Swaps in an antibody Fv against Cysteine-rich CWC

The target is the bacterial protein Cysteine-rich CWC, whose residues carry no prefix: MASAQDIKLISILTCPECGRASTETMPTDACQFFHDCKVCGAILRPLPGDCCVYCSFGDVACPPVQKGECCCG

The starting Fv, numbered sequentially along its heavy (H:) and light (L:) chains, is: VH: QVQLKESGPGLVAPSQSLSITCTVSGFSHRIYFDSWIRQPPGKGLEWLGVIKPSGNTDYNSAFLSRLSISKDNSKSQVFLKMNSLQTDDTAIYYCVRTINNDVYVWGAGTTVTVSS VL: DVLMTQTPLSLPVSLGDQASISCRSSQSLVDSDGDIYLEWYLQKPGQSPQLLIYKVSNRASGVPDRFSGSGSGTDFTLKINRVEAEDLGLYYCFQTTHDPYTFGGGTKLEIK

Every structure and change in binding here is a computed prediction, unconfirmed by measurement.

1. Do L:serine 32 to phenylalanine and L:tyrosine 37 to glutamate make a stronger or a weaker candidate than the starting design, our first reference? The serine hydrogen-bonds to the backbone of target Val39, and the tyrosine rests against Arg20. Much weaker, the prediction says. L:Phe32 only grazes Lys38 and L:Glu37 hardly reaches Arg20. L:Asp35 gains a salt bridge to Arg20, but L:Lys55 brings a like charge close and L:Thr96 loses its backbone bond there. The lost hydrogen bonds and packing probably outweigh the gain.

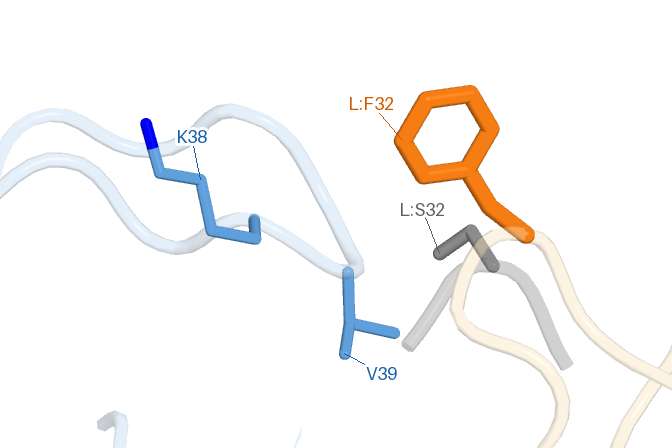
L:serine 32 to phenylalanine near target Lys38 and Val39, with the old side chain gray, the new one orange and target residues blue. In every panel, a dashed line is a polar contact in that particular model; the description keeps to bonds found in a majority of the models.

2. Would H:arginine 30 to serine, H:phenylalanine 33 to tyrosine, L:serine 32 to leucine and L:tyrosine 37 to tryptophan be a step backward? The arginine pairs with Asp50 and bonds to the Cys55 backbone, the phenylalanine covers Pro16 through Gly19, and the light-chain pair touch Val39 and Arg20. Yes, predicted binding worsens sharply. No reliable complex emerges, though losing the arginine's salt bridge is a plausible contributor.

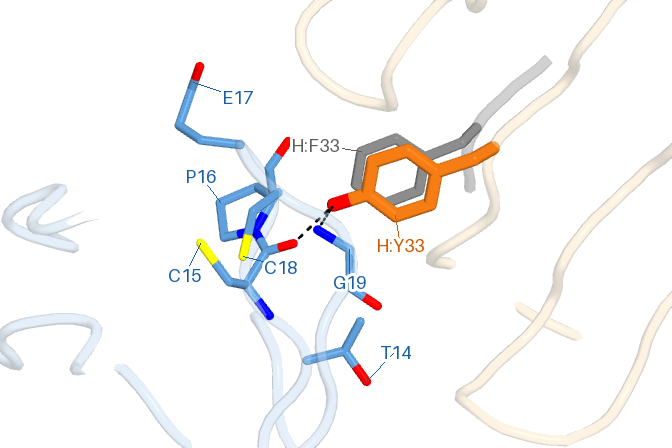
H:phenylalanine 33 to tyrosine beside target Thr14 through Gly19.

3. Good or bad for binding: H:asparagine 100 to leucine, H:asparagine 101 to methionine, L:tyrosine 37 to tryptophan and L:threonine 97 to glutamine? Both asparagines brush Ala21, the first also Thr14; the tyrosine lies against Arg20 and the threonine skims it. Bad, as modelled. The leucine and methionine make only glancing contact, the tryptophan still meets Arg20, and the glutamine finds no steady partner. L:Ser32 and L:Asp33 let go of Val39, which may outweigh gains elsewhere at Thr14 and Glu17.

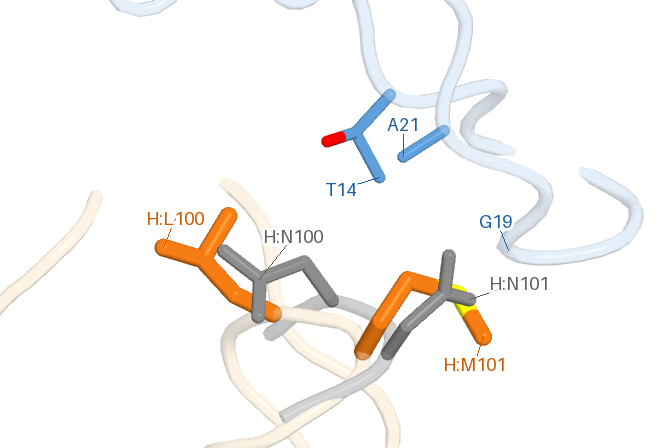
H:asparagine 100 to leucine and H:asparagine 101 to methionine near target Thr14, Gly19 and Ala21.

4. Do H:phenylalanine 33 to asparagine, L:aspartate 31 to leucine, L:aspartate 35 to glutamate and L:threonine 96 to aspartate cost us anything? The phenylalanine covers Pro16 through Gly19, L:Asp31 forms a salt bridge with Arg20, L:Asp35 has no steady contact, and the threonine bonds to Arg20 through backbone and side chain. No, predicted binding improves, and this mutant becomes the reference. H:Asn33 hydrogen-bonds to the Gly19 backbone, L:Leu31 nestles against Arg20 and Val39, L:Asp96 keeps the backbone bond, and L:Glu35 stays free. H:Lys52 gives up its Glu17 salt bridge but settles against Cys18 and Gly19, while L:Ser32 loses its Val39 bond. Closer fit seems to repay the lost charge pairs, though no single swap can be credited.

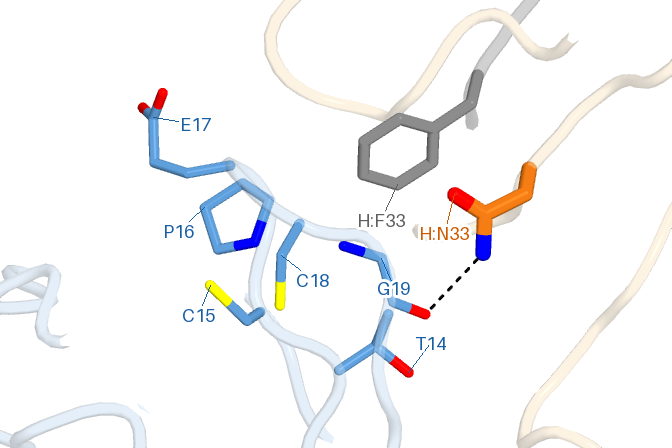
H:phenylalanine 33 to asparagine beside target Thr14 through Gly19.

5. Are H:asparagine 33 to glycine, H:lysine 52 to asparagine, H:asparagine 101 to tryptophan and L:aspartate 96 to tryptophan likely to strengthen binding? The old residues hydrogen-bond, in order, to the backbones of Gly19, Glu17 and Ala21, and to Arg20. No, they probably weaken it greatly. The mutant cannot be placed with confidence, perhaps because it disturbs bonds all along this stretch while adding bulky rings.

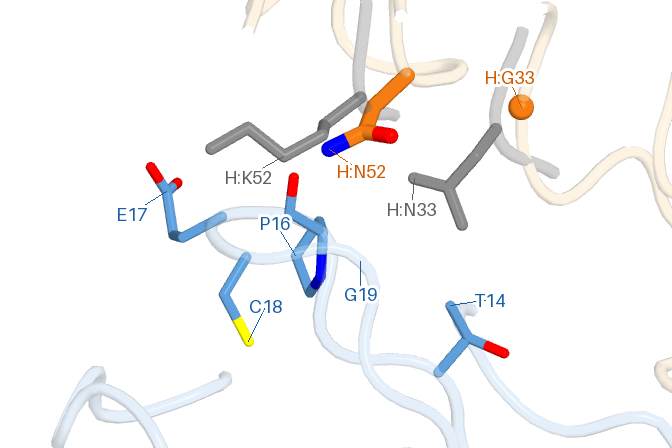
H:lysine 52 to asparagine and H:asparagine 33 to glycine, overlaid on the reference pose near target Thr14 and Pro16 through Gly19.

6. Should H:isoleucine 31 to valine, H:lysine 52 to tyrosine, H:proline 53 to asparagine and H:asparagine 56 to phenylalanine count as a downgrade? The isoleucine touches Thr14 and Phe57, the lysine lies along Glu17 through Gly19, the proline meets Pro16, and the asparagine bonds to Glu17. Yes, a large predicted downgrade. No dependable pose is found; rebuilding so much of the loop facing Pro16 and Glu17 may be the trouble.

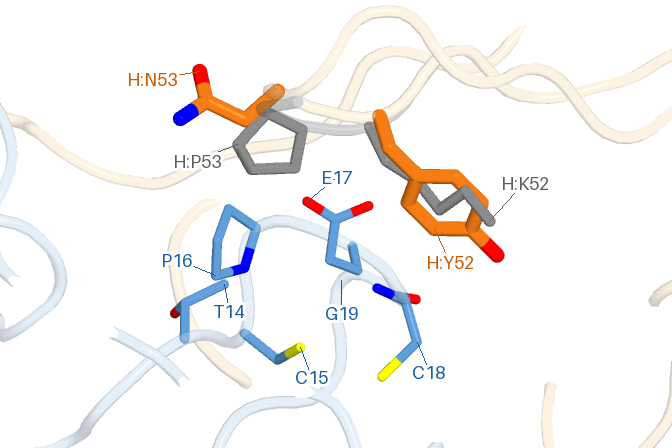
H:lysine 52 to tyrosine and H:proline 53 to asparagine, overlaid on the reference pose near target Thr14 through Gly19.

7. Is the candidate stronger or weaker with L:tyrosine 37 to phenylalanine and L:aspartate 96 to glutamate? The tyrosine leans on Arg20, and the aspartate's backbone bonds to it. Weaker, the model suggests. Both contacts survive and L:Asp99 gains a salt bridge to Arg20, so the local chemistry does not explain the drop. The cause may lie with H:Lys52, which loses hold of Glu17 and Gly19.

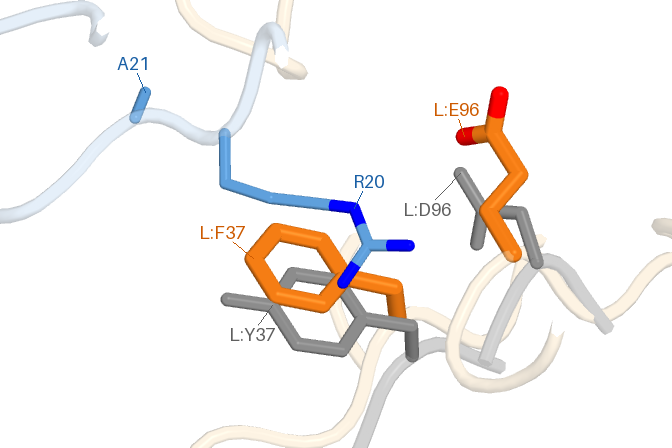
L:tyrosine 37 to phenylalanine and L:aspartate 96 to glutamate near target Arg20 and Ala21.

8. Would H:isoleucine 31 to asparagine and H:proline 53 to methionine set the binder back? The isoleucine sits against Thr14 and Phe57, the proline against Pro16. Yes, a long way in the prediction. H:Asn31 keeps Thr14 but leaves Phe57, while H:Met53 spreads across Thr14, Pro16 and Phe57. Added contact is not enough: a polar amide probably suits this patch poorly, and the loop may miss proline's rigidity.

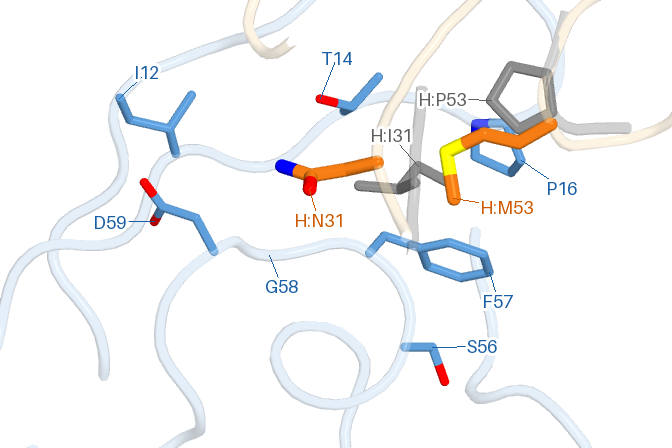
H:isoleucine 31 to asparagine and H:proline 53 to methionine near target Thr14, Pro16 and Phe57.

9. Good or bad: H:lysine 52 to valine with H:asparagine 101 to valine? The lysine bonds to the Glu17 backbone and lines Glu17 through Gly19; the asparagine bonds to the Ala21 backbone. Very bad for predicted binding. H:Val52 retains only Cys18 and Gly19, H:Val101 just brushes Ile12 and Ala21, the pose shifts, and H:Asn100 loses a bond to Asp59. Valine's side chain cannot hydrogen-bond, which likely loosens the grip at both sites.

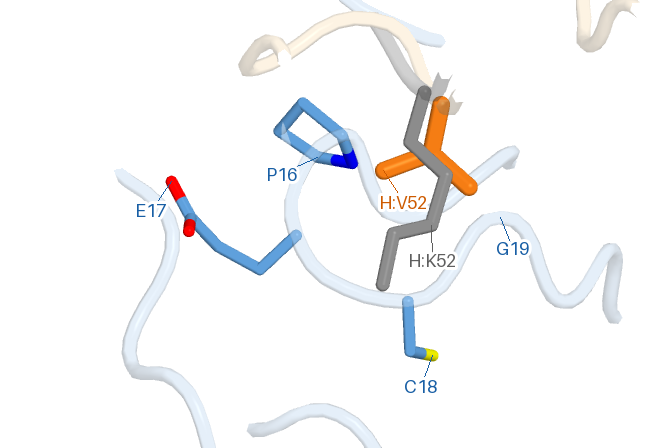
H:lysine 52 to valine beside target Pro16 through Gly19.

10. Is there a cost to H:asparagine 33 to leucine and H:serine 54 to asparagine? The asparagine bonds to the Gly19 backbone; the serine bonds to the Pro16 backbone and touches Glu17. Yes, some predicted binding is lost. H:Leu33 touches Gly19 without bonding, H:Asn54 moves its bonds to Glu17, and H:Lys52 loses Glu17 and Gly19. The asparagine may displace the lysine, and new bonds elsewhere to Thr14 and Lys38 apparently do not compensate.

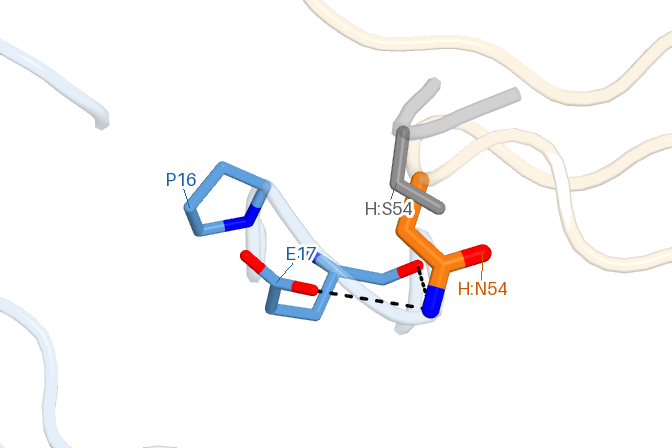
H:serine 54 to asparagine near target Pro16 and Glu17, with the old binder overlaid on the new pose.

11. Are H:asparagine 100 to serine and L:leucine 31 to arginine likely to tighten binding? The asparagine touches Ile12 and bonds to Asp59; the leucine contacts Arg20 and Val39. No, they are expected to weaken it severely. The complex is too uncertain to read, but an arginine beside target Arg20 could repel it, and serine may be too short for Asp59.

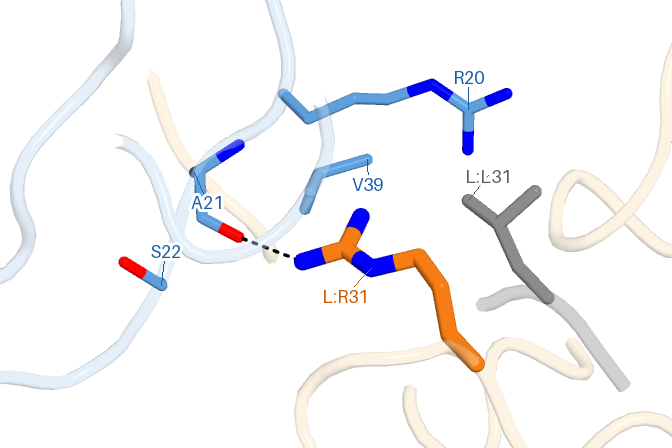
L:leucine 31 to arginine near target Arg20, Ala21, Ser22 and Val39.

12. Is a mutant with H:isoleucine 31 to valine and L:serine 32 to asparagine a downgrade? The isoleucine contacts Thr14 and Phe57, while the serine now only skims Lys38 and Val39. No, a predicted upgrade, and it becomes the reference. H:Val31 keeps both contacts, and L:Asn32 presses against Val39 and restores a hydrogen bond to its backbone. That bond plausibly helps, though neither swap is tested alone. The valine also appears in mutant 6, suggesting that its companions there did the damage.

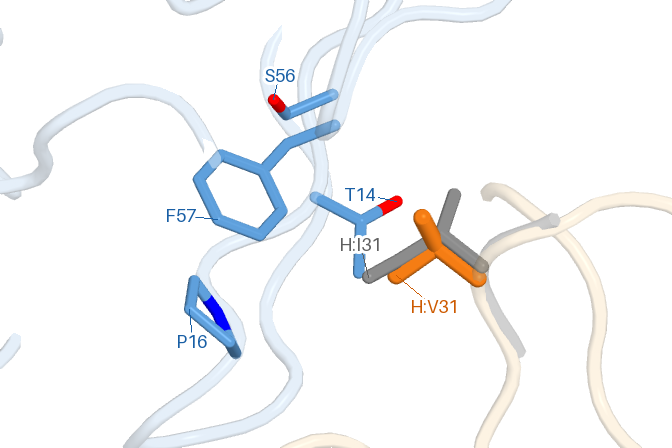
H:isoleucine 31 to valine near target Thr14, Pro16, Ser56 and Phe57.

13. Stronger or weaker: H:lysine 52 to glutamate, H:asparagine 100 to lysine, L:leucine 31 to methionine and L:aspartate 96 to glycine? The old residues contact, in order, Glu17 through Gly19, Ile12, Arg20 with Val39, and Arg20. Far weaker, by prediction. No convincing arrangement appears; one possible cause is a negative glutamate facing target Glu17.

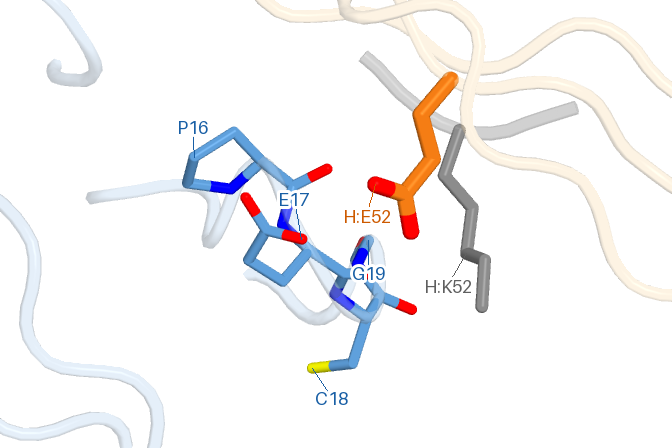
H:lysine 52 to glutamate, overlaid on the reference pose beside target Pro16 through Gly19.

14. Would H:arginine 30 to asparagine, H:asparagine 33 to threonine, H:asparagine 100 to tyrosine and L:tyrosine 37 to glutamine be a step backward? The arginine holds Asp50 and Cys55, the asparagines meet Gly19 and Ile12 respectively, and the tyrosine grazes Arg20 and Ala21. Yes, modelled binding falls steeply. The pose is unresolved, so the cause is uncertain, but as in mutant 2 the charge that pairs with Asp50 is gone.

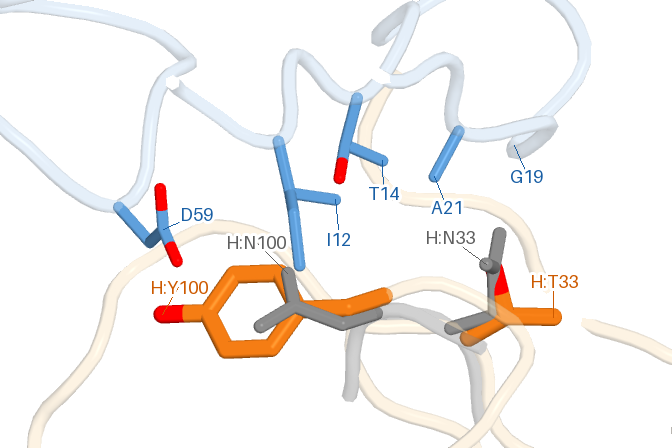
H:asparagine 100 to tyrosine and H:asparagine 33 to threonine near target Ile12, Thr14, Gly19, Ala21 and Asp59.

15. Good or bad: H:serine 54 to glycine, H:asparagine 100 to leucine, L:leucine 31 to tyrosine and L:tyrosine 37 to tryptophan? The serine grips Pro16 and touches Glu17, the asparagine meets Ile12, the leucine contacts Arg20 and Val39, and the tyrosine skims Arg20 and Ala21. Very bad, as computed. H:Leu100 adds Asp59, L:Tyr31 keeps its partners, and L:Trp37 rests on Arg20. But H:Gly54 retains only its backbone bond to Pro16, and H:Lys52 again loses Glu17 and Gly19, which probably matters more.

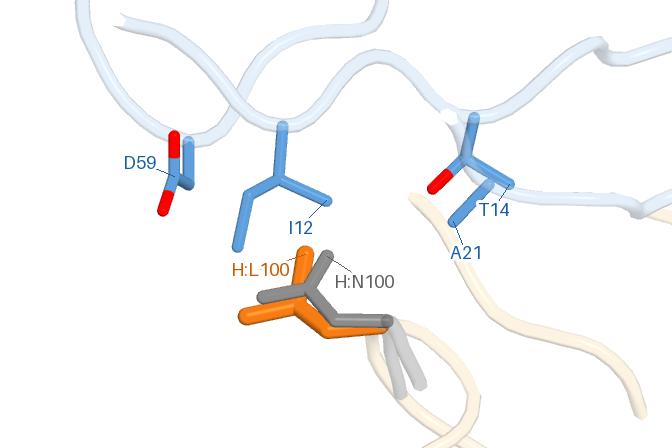
H:asparagine 100 to leucine near target Ile12, Thr14, Ala21 and Asp59.

16. Do H:histidine 29 to threonine, H:arginine 30 to tyrosine, H:proline 53 to serine and L:tyrosine 101 to phenylalanine cost anything? The histidine touches Asp59, the arginine holds Asp50 and Cys55, the proline meets Pro16, and the tyrosine hydrogen-bonds to Arg20. Yes, much predicted binding is lost. H:Thr29 has no steady partner, and the others merely graze Gly58, Pro16 and Arg20, respectively. Losing the arginine's charge, the proline's packing and the tyrosine's hydroxyl together probably explains it.

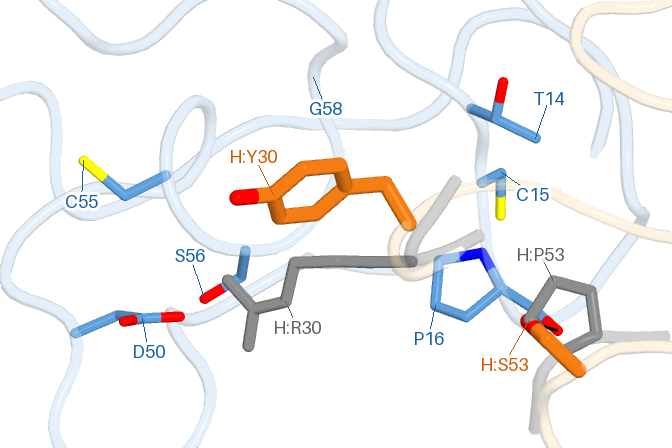
H:arginine 30 to tyrosine and H:proline 53 to serine near target Pro16, Asp50, Cys55 and Gly58.

The best design overall is mutant 12, which also carries the swaps of mutant 4. It is predicted to bind better than the start, with moderate confidence in its interface: VH: QVQLKESGPGLVAPSQSLSITCTVSGFSHRVYNDSWIRQPPGKGLEWLGVIKPSGNTDYNSAFLSRLSISKDNSKSQVFLKMNSLQTDDTAIYYCVRTINNDVYVWGAGTTVTVSS VL: DVLMTQTPLSLPVSLGDQASISCRSSQSLVLNDGEIYLEWYLQKPGQSPQLLIYKVSNRASGVPDRFSGSGSGTDFTLKINRVEAEDLGLYYCFQDTHDPYTFGGGTKLEIK

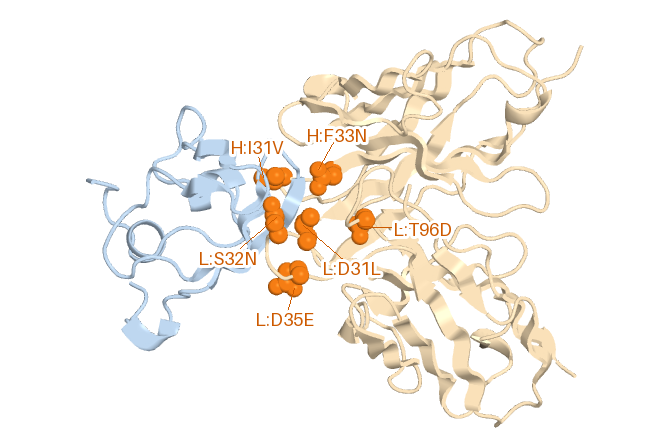
The final complex, with the target pale blue, the binder pale orange and side chains that differ from the start as orange spheres.

What does this target want? The predictions favor polar side chains that hydrogen-bond to its exposed backbone from Pro16 to Gly19: H:Asn33, the long H:Lys52, the small H:Ser54 and H:Asn56, with H:Pro53 against Pro16. Nearby, they favor a positive H:Arg30 for Asp50 and a compact nonpolar H:Val31 for Thr14 and Phe57. On the light chain, they favor nonpolar L:Leu31 against Arg20 and Val39, polar L:Asn32 for the Val39 backbone, and hydrogen bonds to Arg20 from L:Tyr101 and the backbones of L:Asp96 and L:Thr97.

They disfavor replacing H:Arg30, H:Lys52, H:Pro53, H:Asn100 or L:Tyr37, placing like charges beside Glu17 or Arg20, and buying extra packing or salt bridges at the expense of the lysine's hold on the target. Because every mutant combines swaps, these preferences are inferences about each position.